# Mutating an antibody Fv against a Pipefishvirus protein

The target is a helix-turn-helix DNA binding protein from Pipefishvirus.

Target sequence (residues named without a prefix): MTTTTEAGSTASDEQKPKRNPPVYTDGLGEMLRSIRLYTGLSKVGMAVQMKVAVRTYQRVEAGDDEMPPGFLDTAQAIADRFDNEVADTIAVAEGMLGDSTGTVTIEVSGDPRNEWTRAVLGRAAFESGSITPILSGKAPTREAG

Starting Fv (heavy chain HC and light chain LC, each numbered sequentially): VH: QVQLVQSGAEVKKPGSSVKVSCKASGGTFSNKPISWVRQAPGQGLEWMGWINAKSGYTNYAQKFQGRVIITADESSNTAYMELNSLKSEDTAVYYCAKELVEEYGDDIYYGFEGFDIWGQGTMVTVSS VL: DIVLTQTPLSLPVSLGDQASISCRSSQSLGESNILSYLHWYLQKPGQSPKLLIYKASDRASGVPDRFSGSGSGTDFTLKISRVEAEDLGVYFCSQEDFLKPYTFGAGTKLELK

Computed backbone of the complex, before any changes:
């Protein structure tokens, strides 16, 4: 243990914690973080999407815990779904506009649990120019008819 | 203000098609979509799709994709729902419905306010 | 698609009773991937549905204040503080979504005992 253990044997810097096969390296928490930042989700929001405890997600992303098998695949699937929903949001908004030069103003809840929807809508608005997100209850005063 | 008036009841044979109309009176359809919703006797409500009458853009429920055609004629303030390849389970009351809409300029406001305006319904009976 | 499950399916009451109707969504209407809100409708016999509550808690125009809606996420409730004869009929919850199909609960029949 003292000089030959997994933590410090002959090639002491080469020792790694025991891992399940097939496994990701501990450094791949940075790839997990990259996927999360791509979607614009907080760590809490990403943990919700991945259906894991927030503390578990935080530790894996930081490289403090070994990445469970399939974690990165799950994260990638979330990013793929994000991309699809952004594309769909743009397509529907552009279809509603047709030849119009304005935007589709879409009301969204400010509830902290609405993070996914706000991330999708925000990306769609940034990419399209056809969408204006607005917080519920803050909509512009409508003109009489 | 705006009222939606639908065409009369229809009796159809299996395999045929039906086209139900929905005319706006007292106003126009505006930029908000017009939806079609059906209700089989003694059962719940089922959304079929919508059209934006100004742009002609449509969105259909997956269940009806390929069988339903929703169209609109902006000049007559009339929307249409055509359902093809009718089966006995298509026997239902068909409603058109929309949100109450106020417009401001070229922008379309999507506020998630529900169907505030409903047509009177059109009974479609499919029997051999 | 978002599935809405209403309970109970039948709610026998006496006039003046408080009534409570539940709607549960298969997905959170604020945490999962949707631009959607929950609404409540009443359909009286032989009539078209009528909007009662939109965005979970906002009363539609002309709806008496004995109707109230509450809830968020997956669990929503419609309450009637004192049932009147004109309140009898079938109550539906529905969800409205920018991307996904609109869906309706199966309904709750409010009827006299």

Every structure and binding outcome here is a computed prediction, not a measurement.

## Step 1: HC S55F and HC Y57F

In CDR-H2, HC S55 hydrogen-bonds to the G95 backbone, and HC Y57 rests on V92 and G95. What if both become phenylalanine?

Prediction: The pair underperforms the starting design in silico. No reliable pose emerges, so the lost hydrogen bond is only a possible cause.

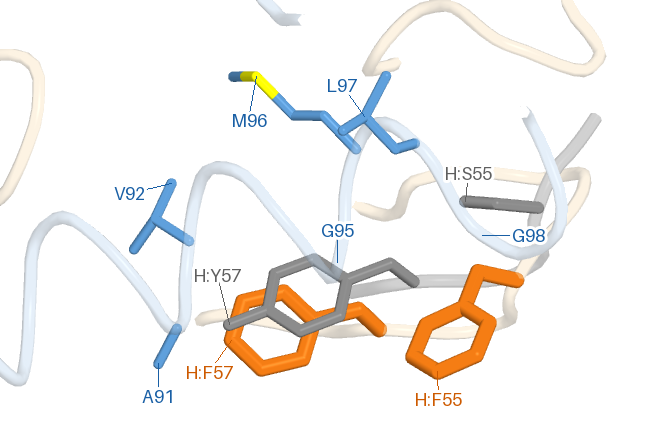
HC S55F and HC Y57F near V92 and G95, with old side chains gray, new ones orange and target residues blue. Throughout, dashed lines are the polar contacts of just the one model drawn; a bond that most other predictions lack is treated as absent in the text.

## Step 2: HC P33Y and HC G111E

HC P33 in CDR-H1 lies against M96, while HC G111 in CDR-H3 grazes E107. How do tyrosine and glutamate fare here?

Prediction: The effect is strongly negative. The model cannot place this binder confidently, leaving crowding or repulsion from E107 as guesses.

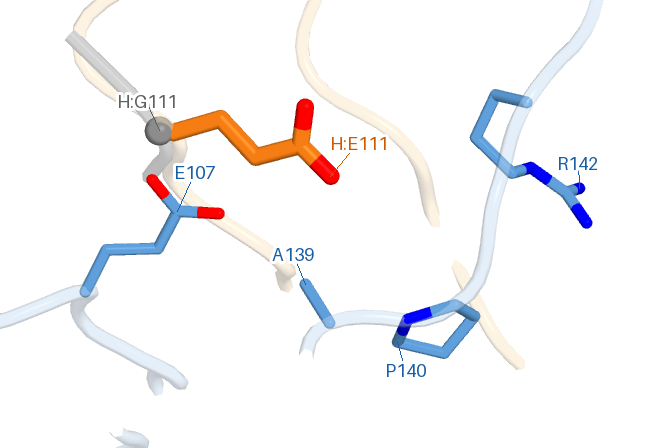
HC G111E with E107, P140 and R142.

## Step 3: HC E102Q and LC N33Q

HC E102 in CDR-H3 contacts R142, and LC N33 in CDR-L1 contacts W116. What does glutamine do at both sites?

Prediction: Little changes. HC Q102 only brushes P140 through R142, while LC Q33 bonds to T117 through its own backbone, perhaps offsetting the lost packing.

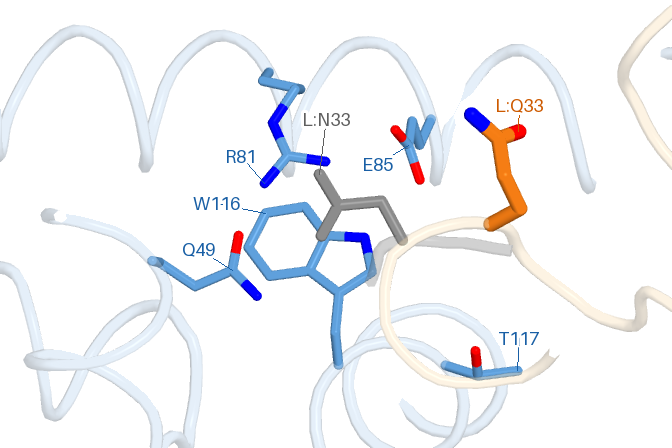
LC N33Q with W116 and T117.

## Step 4: HC E113W and LC I34Y

HC E113 in CDR-H3 has no stable contact, and the LC I34 backbone in CDR-L1 bonds to T117. What follows when both turn aromatic?

Prediction: The effect is neutral. HC W113 meets R142, but LC Y34 merely skims N114 and T117, so gains and losses may cancel. The starting design stays.

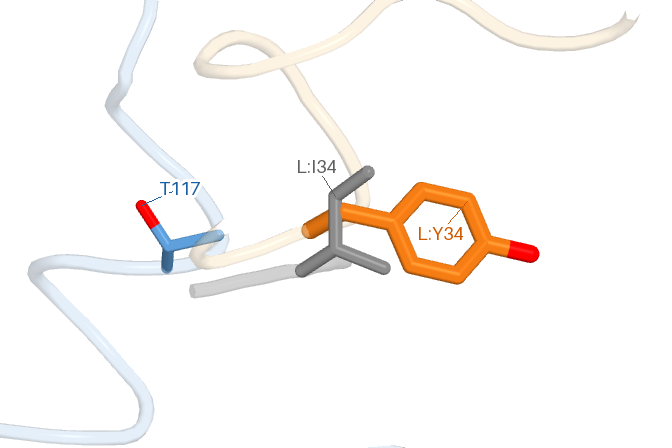
LC I34Y beside T117.

## Step 5: HC E102M and LC L99I

HC E102 sits against R142, and LC L99 in CDR-L3 against D88. How do methionine and isoleucine compare?

Prediction: The pair outperforms in silico and becomes the best design so far. HC M102 lies along P140, T141 and R142, and LC I99 covers E85, D88 and T89 on a helix. Broader packing by the flexible methionine, the branched isoleucine or both probably helps.

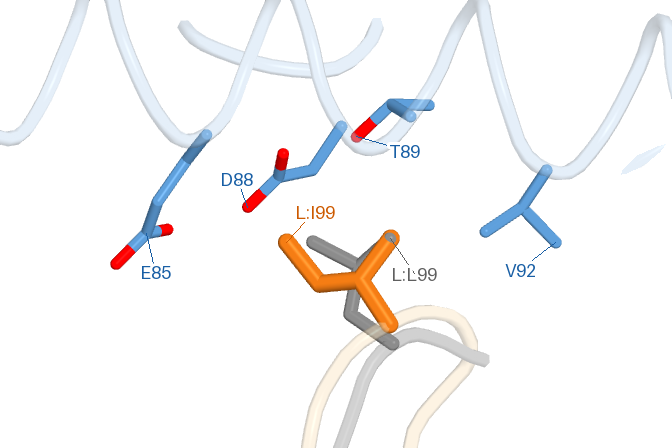
LC L99I with E85, D88 and T89.

## Step 6: HC L100D and HC D106S

In CDR-H3, HC L100 grazes R142, while HC D106 hydrogen-bonds to S100 and T101 in a target loop. Do aspartate and serine shift the balance?

Prediction: The design performs about the same and is not kept. HC D100 has no lasting contact, and HC S106 retains only the backbone bond to S100, suggesting the T101 bond is dispensable.

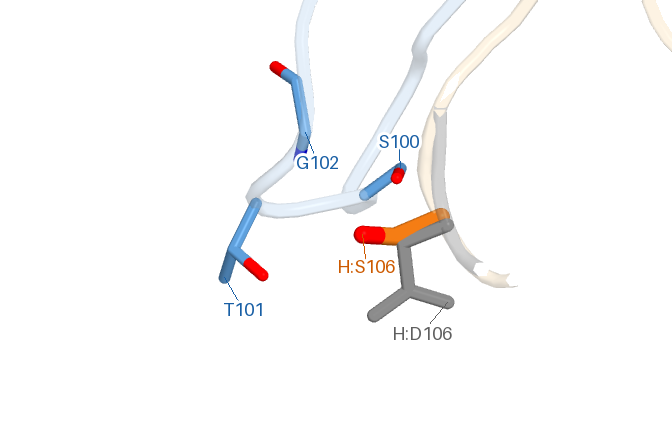
HC D106S with S100 and T101.

## Step 7: HC Y57V and LC K55H

HC Y57 covers A91, V92 and G95, and LC K55 in CDR-L2 forms a salt bridge with E107. What happens with valine and histidine?

Prediction: The effect is negative. HC V57 reaches only G95, and the shorter, mostly uncharged LC H55 loses the bridge. Either loss could be responsible.

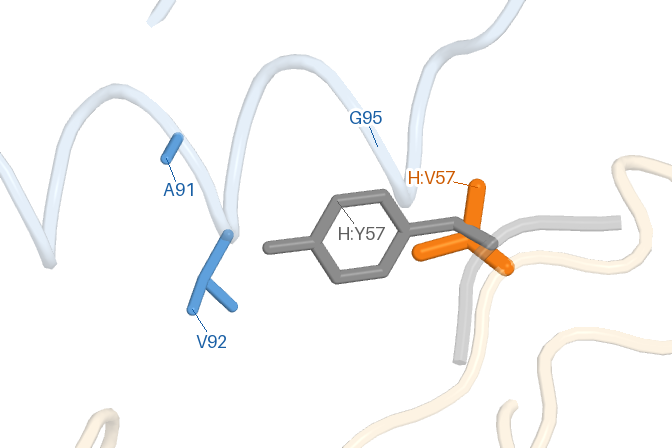
HC Y57V with A91, V92 and G95.

## Step 8: HC I108H and LC I99L

HC I108 in CDR-H3 nestles against M96 and L97 and pairs its backbone with T103 and T105. LC I99 contacts E85, D88 and T89. What do histidine and leucine bring?

Prediction: This variant underperforms in silico. HC H108 keeps only a bond to T105, and LC L99 touches D88 and V92. Polar histidine plausibly suits the greasy M96 and L97 patch poorly.

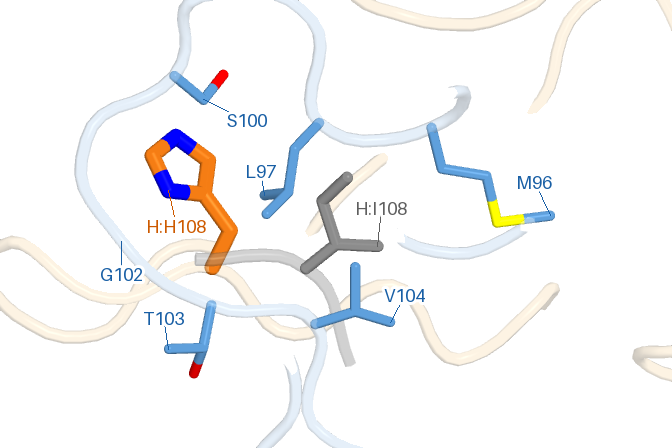
HC I108H with M96, L97 and T103.

## Step 9: HC V101G and LC G30L

HC V101 in CDR-H3 makes no persistent contact, and LC G30 in CDR-L1 skims R113, N114 and E115. What if the first loses its side chain and the second gains one?

Prediction: The effect is positive, and both mutations carry forward. LC L30 packs against D111, R113 and N114, likely filling space beside this loop. HC G101 still lacks a partner, so any contribution is presumably indirect.

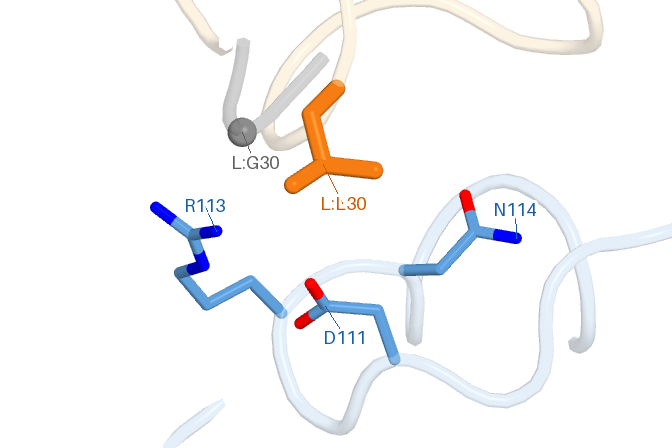
LC G30L with D111, R113 and N114, the old binder overlaid on the new pose.

## Step 10: HC F112V and LC N33Y

HC F112 in CDR-H3 leans on I106, and the LC N33 backbone now bonds to T117. How do valine and tyrosine perform?

Prediction: They underperform the best design so far in silico. LC Y33 keeps its bond, but HC V112 loses I106, and LC L35 leaves T117 and L121. Reduced hydrophobic packing is the likely cost.

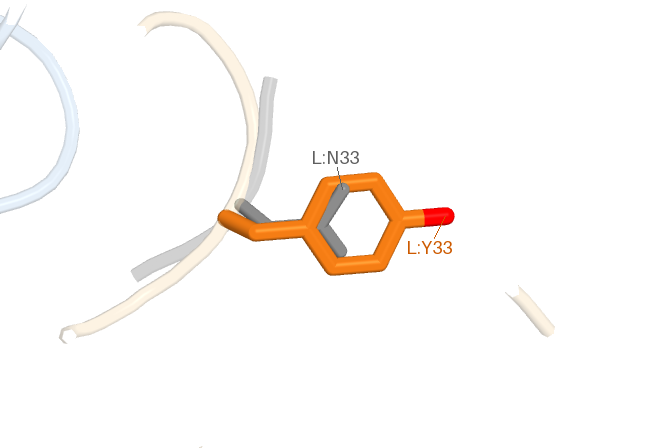
LC N33Y, with no target residue near enough to draw.

## Step 11: HC N52F and LC L35G

HC N52 in CDR-H2 touches M96 and bonds to its backbone. LC L35 in CDR-L1 contacts I106, T117 and L121. What comes of phenylalanine and glycine?

Prediction: The pair outperforms in silico and is kept. HC F52 rests on M96 without the bond, LC G35 hardly reaches T117, and HC Y104 gains a bond to the P140 backbone. An aromatic ring may suit methionine, but with several contacts lost, the explanation is incomplete.

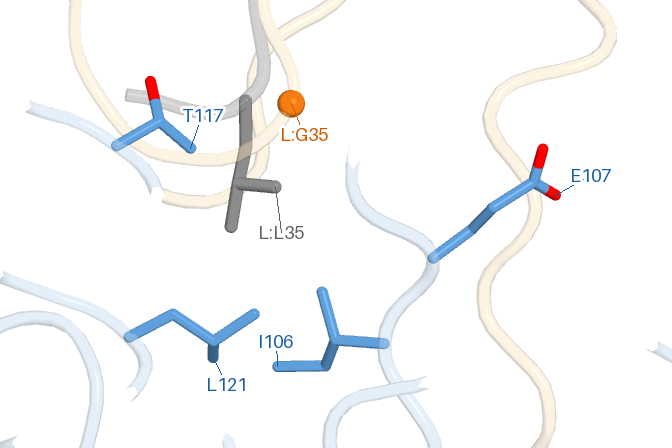
LC L35G with I106, T117 and L121.

## Step 12: HC Y109N and LC F98Y

HC Y109 in CDR-H3 touches T105 and A139 and hydrogen-bonds to E107. LC F98 in CDR-L3 sits among T89, V92, A93, M96 and I106. Where do asparagine and tyrosine lead?

Prediction: The effect is strongly negative. The pose shifts, HC N109 just grazes T105, and LC Y98 retains only I106. A hydroxyl may fit this largely nonpolar pocket badly, though losing the HC Y109 ring could matter as much.

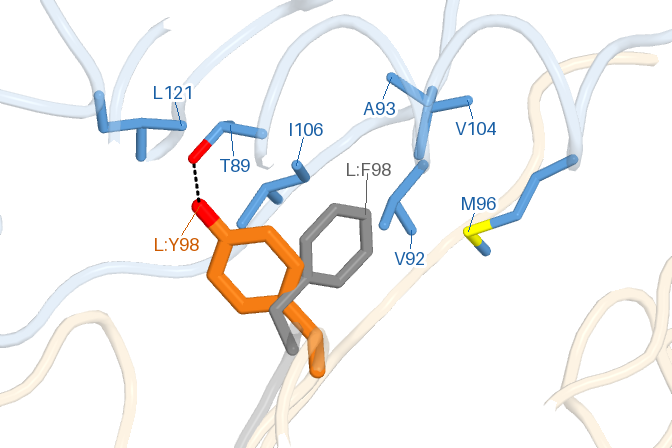
LC F98Y with V92, A93, M96 and I106.

## Step 13: HC S55F and HC Y104L

HC S55 bonds to the G95 and M96 backbones, while HC Y104 in CDR-H3 packs against P140 and bonds to its backbone. What if both become nonpolar?

Prediction: In silico, the design underperforms. HC F55 finds L97, G98 and S100, but HC L104 disengages. The new packing apparently cannot repay the lost hydrogen bonds and proline contact.

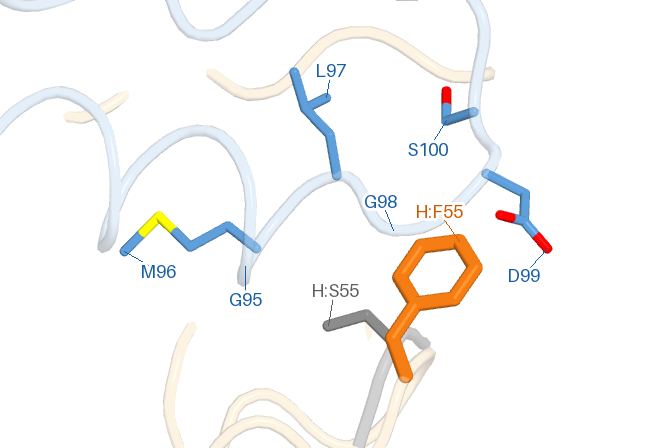
HC S55F with G95, M96, L97 and G98.

## Step 14: HC E99I and LC I99L

HC E99 in CDR-H3 lacks a steady partner, and LC I99 spans E85, D88 and T89. What do isoleucine and leucine change?

Prediction: The result is about level, and neither is adopted. HC I99 brushes R142, and LC L99 holds E85 and D88. Leucine seems tolerable, which points tentatively to the HC mutations in steps 5 and 8.

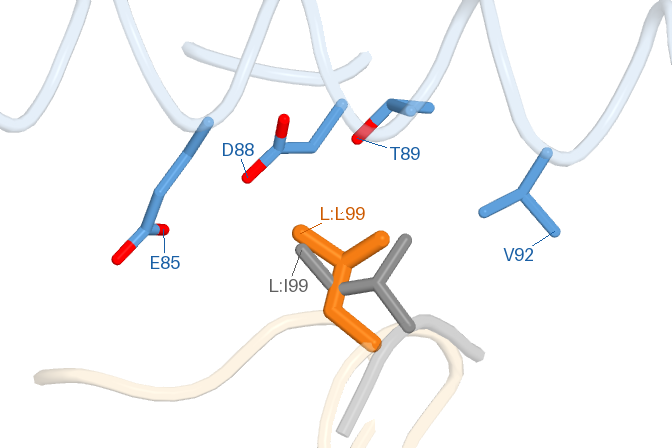
LC I99L with E85, D88 and T89.

## Step 15: HC W50I and LC L30V

HC W50 in CDR-H2 covers V92 and M96, and LC L30 meets D111, R113 and N114. How do the smaller isoleucine and valine fare?

Prediction: A negative effect follows. HC I50 loses contact and LC V30 gives up D111, probably because both have less reach.

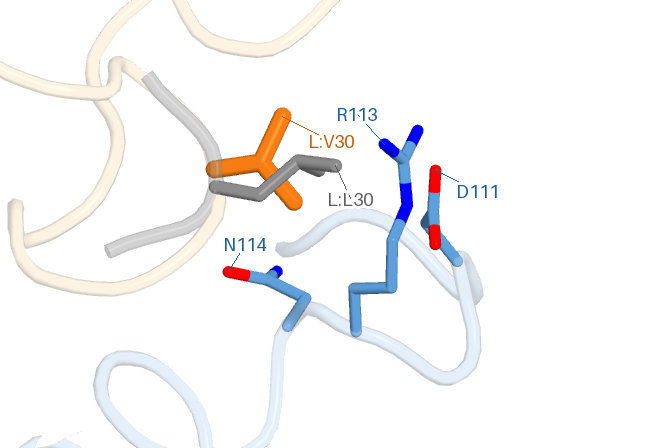
LC L30V with D111, R113 and N114.

## Step 16: HC F112Q and LC I99V

HC F112 lies on I106 and E107, and LC I99 on E85, D88 and T89. What results from glutamine and valine?

Prediction: The pair underperforms by a wide margin in silico. HC Q112 disengages, LC V99 loses E85, the pose moves, and HC Y110 loses its backbone bond with E107. As in step 10, removing the phenylalanine may unsettle the interface, though neither step isolates it.

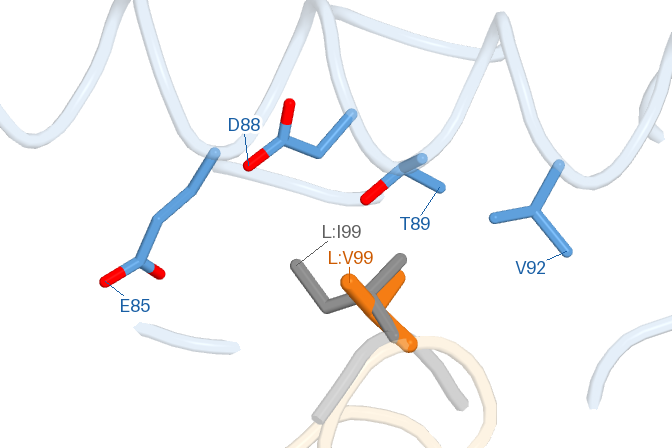
LC I99V with E85, D88 and T89.

## The final design

The overall best comes from step 11 and far outperforms the start in silico. It carries HC N52F, HC V101G, HC E102M, LC G30L, LC L35G and LC L99I, and its interface is modeled with confidence.

Final sequence: VH: QVQLVQSGAEVKKPGSSVKVSCKASGGTFSNKPISWVRQAPGQGLEWMGWIFAKSGYTNYAQKFQGRVIITADESSNTAYMELNSLKSEDTAVYYCAKELGMEYGDDIYYGFEGFDIWGQGTMVTVSS VL: DIVLTQTPLSLPVSLGDQASISCRSSQSLLESNIGSYLHWYLQKPGQSPKLLIYKASDRASGVPDRFSGSGSGTDFTLKISRVEAEDLGVYFCSQEDFIKPYTFGAGTKLELK

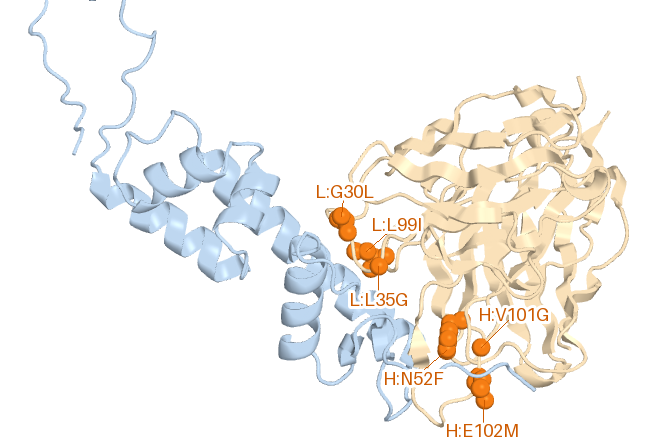
The whole final complex, with the target pale blue, the binder pale orange and mutated side chains as orange spheres.

## What this target wants

The predictions favor a CDR-H3 that pairs its backbone with T103, T105 and E107 through HC I108 and HC Y110, with HC Y109 and a positive LC K55 engaging E107. They also favor aromatic cover over V92, M96 and I106, supplied by HC W50, HC F52, HC Y57, HC F112 and LC F98.

Around this core, the favored design places nonpolar side chains at HC M102, LC L30 and LC I99, and hydroxyls at HC S55 and HC Y104 for bonding to the target backbone.

The predictions argue against shrinking the core aromatics, adding polarity at HC I108, HC F112 or LC F98, and enlarging HC P33 and HC G111 together. Because every step pairs two mutations, each single-residue preference remains an inference.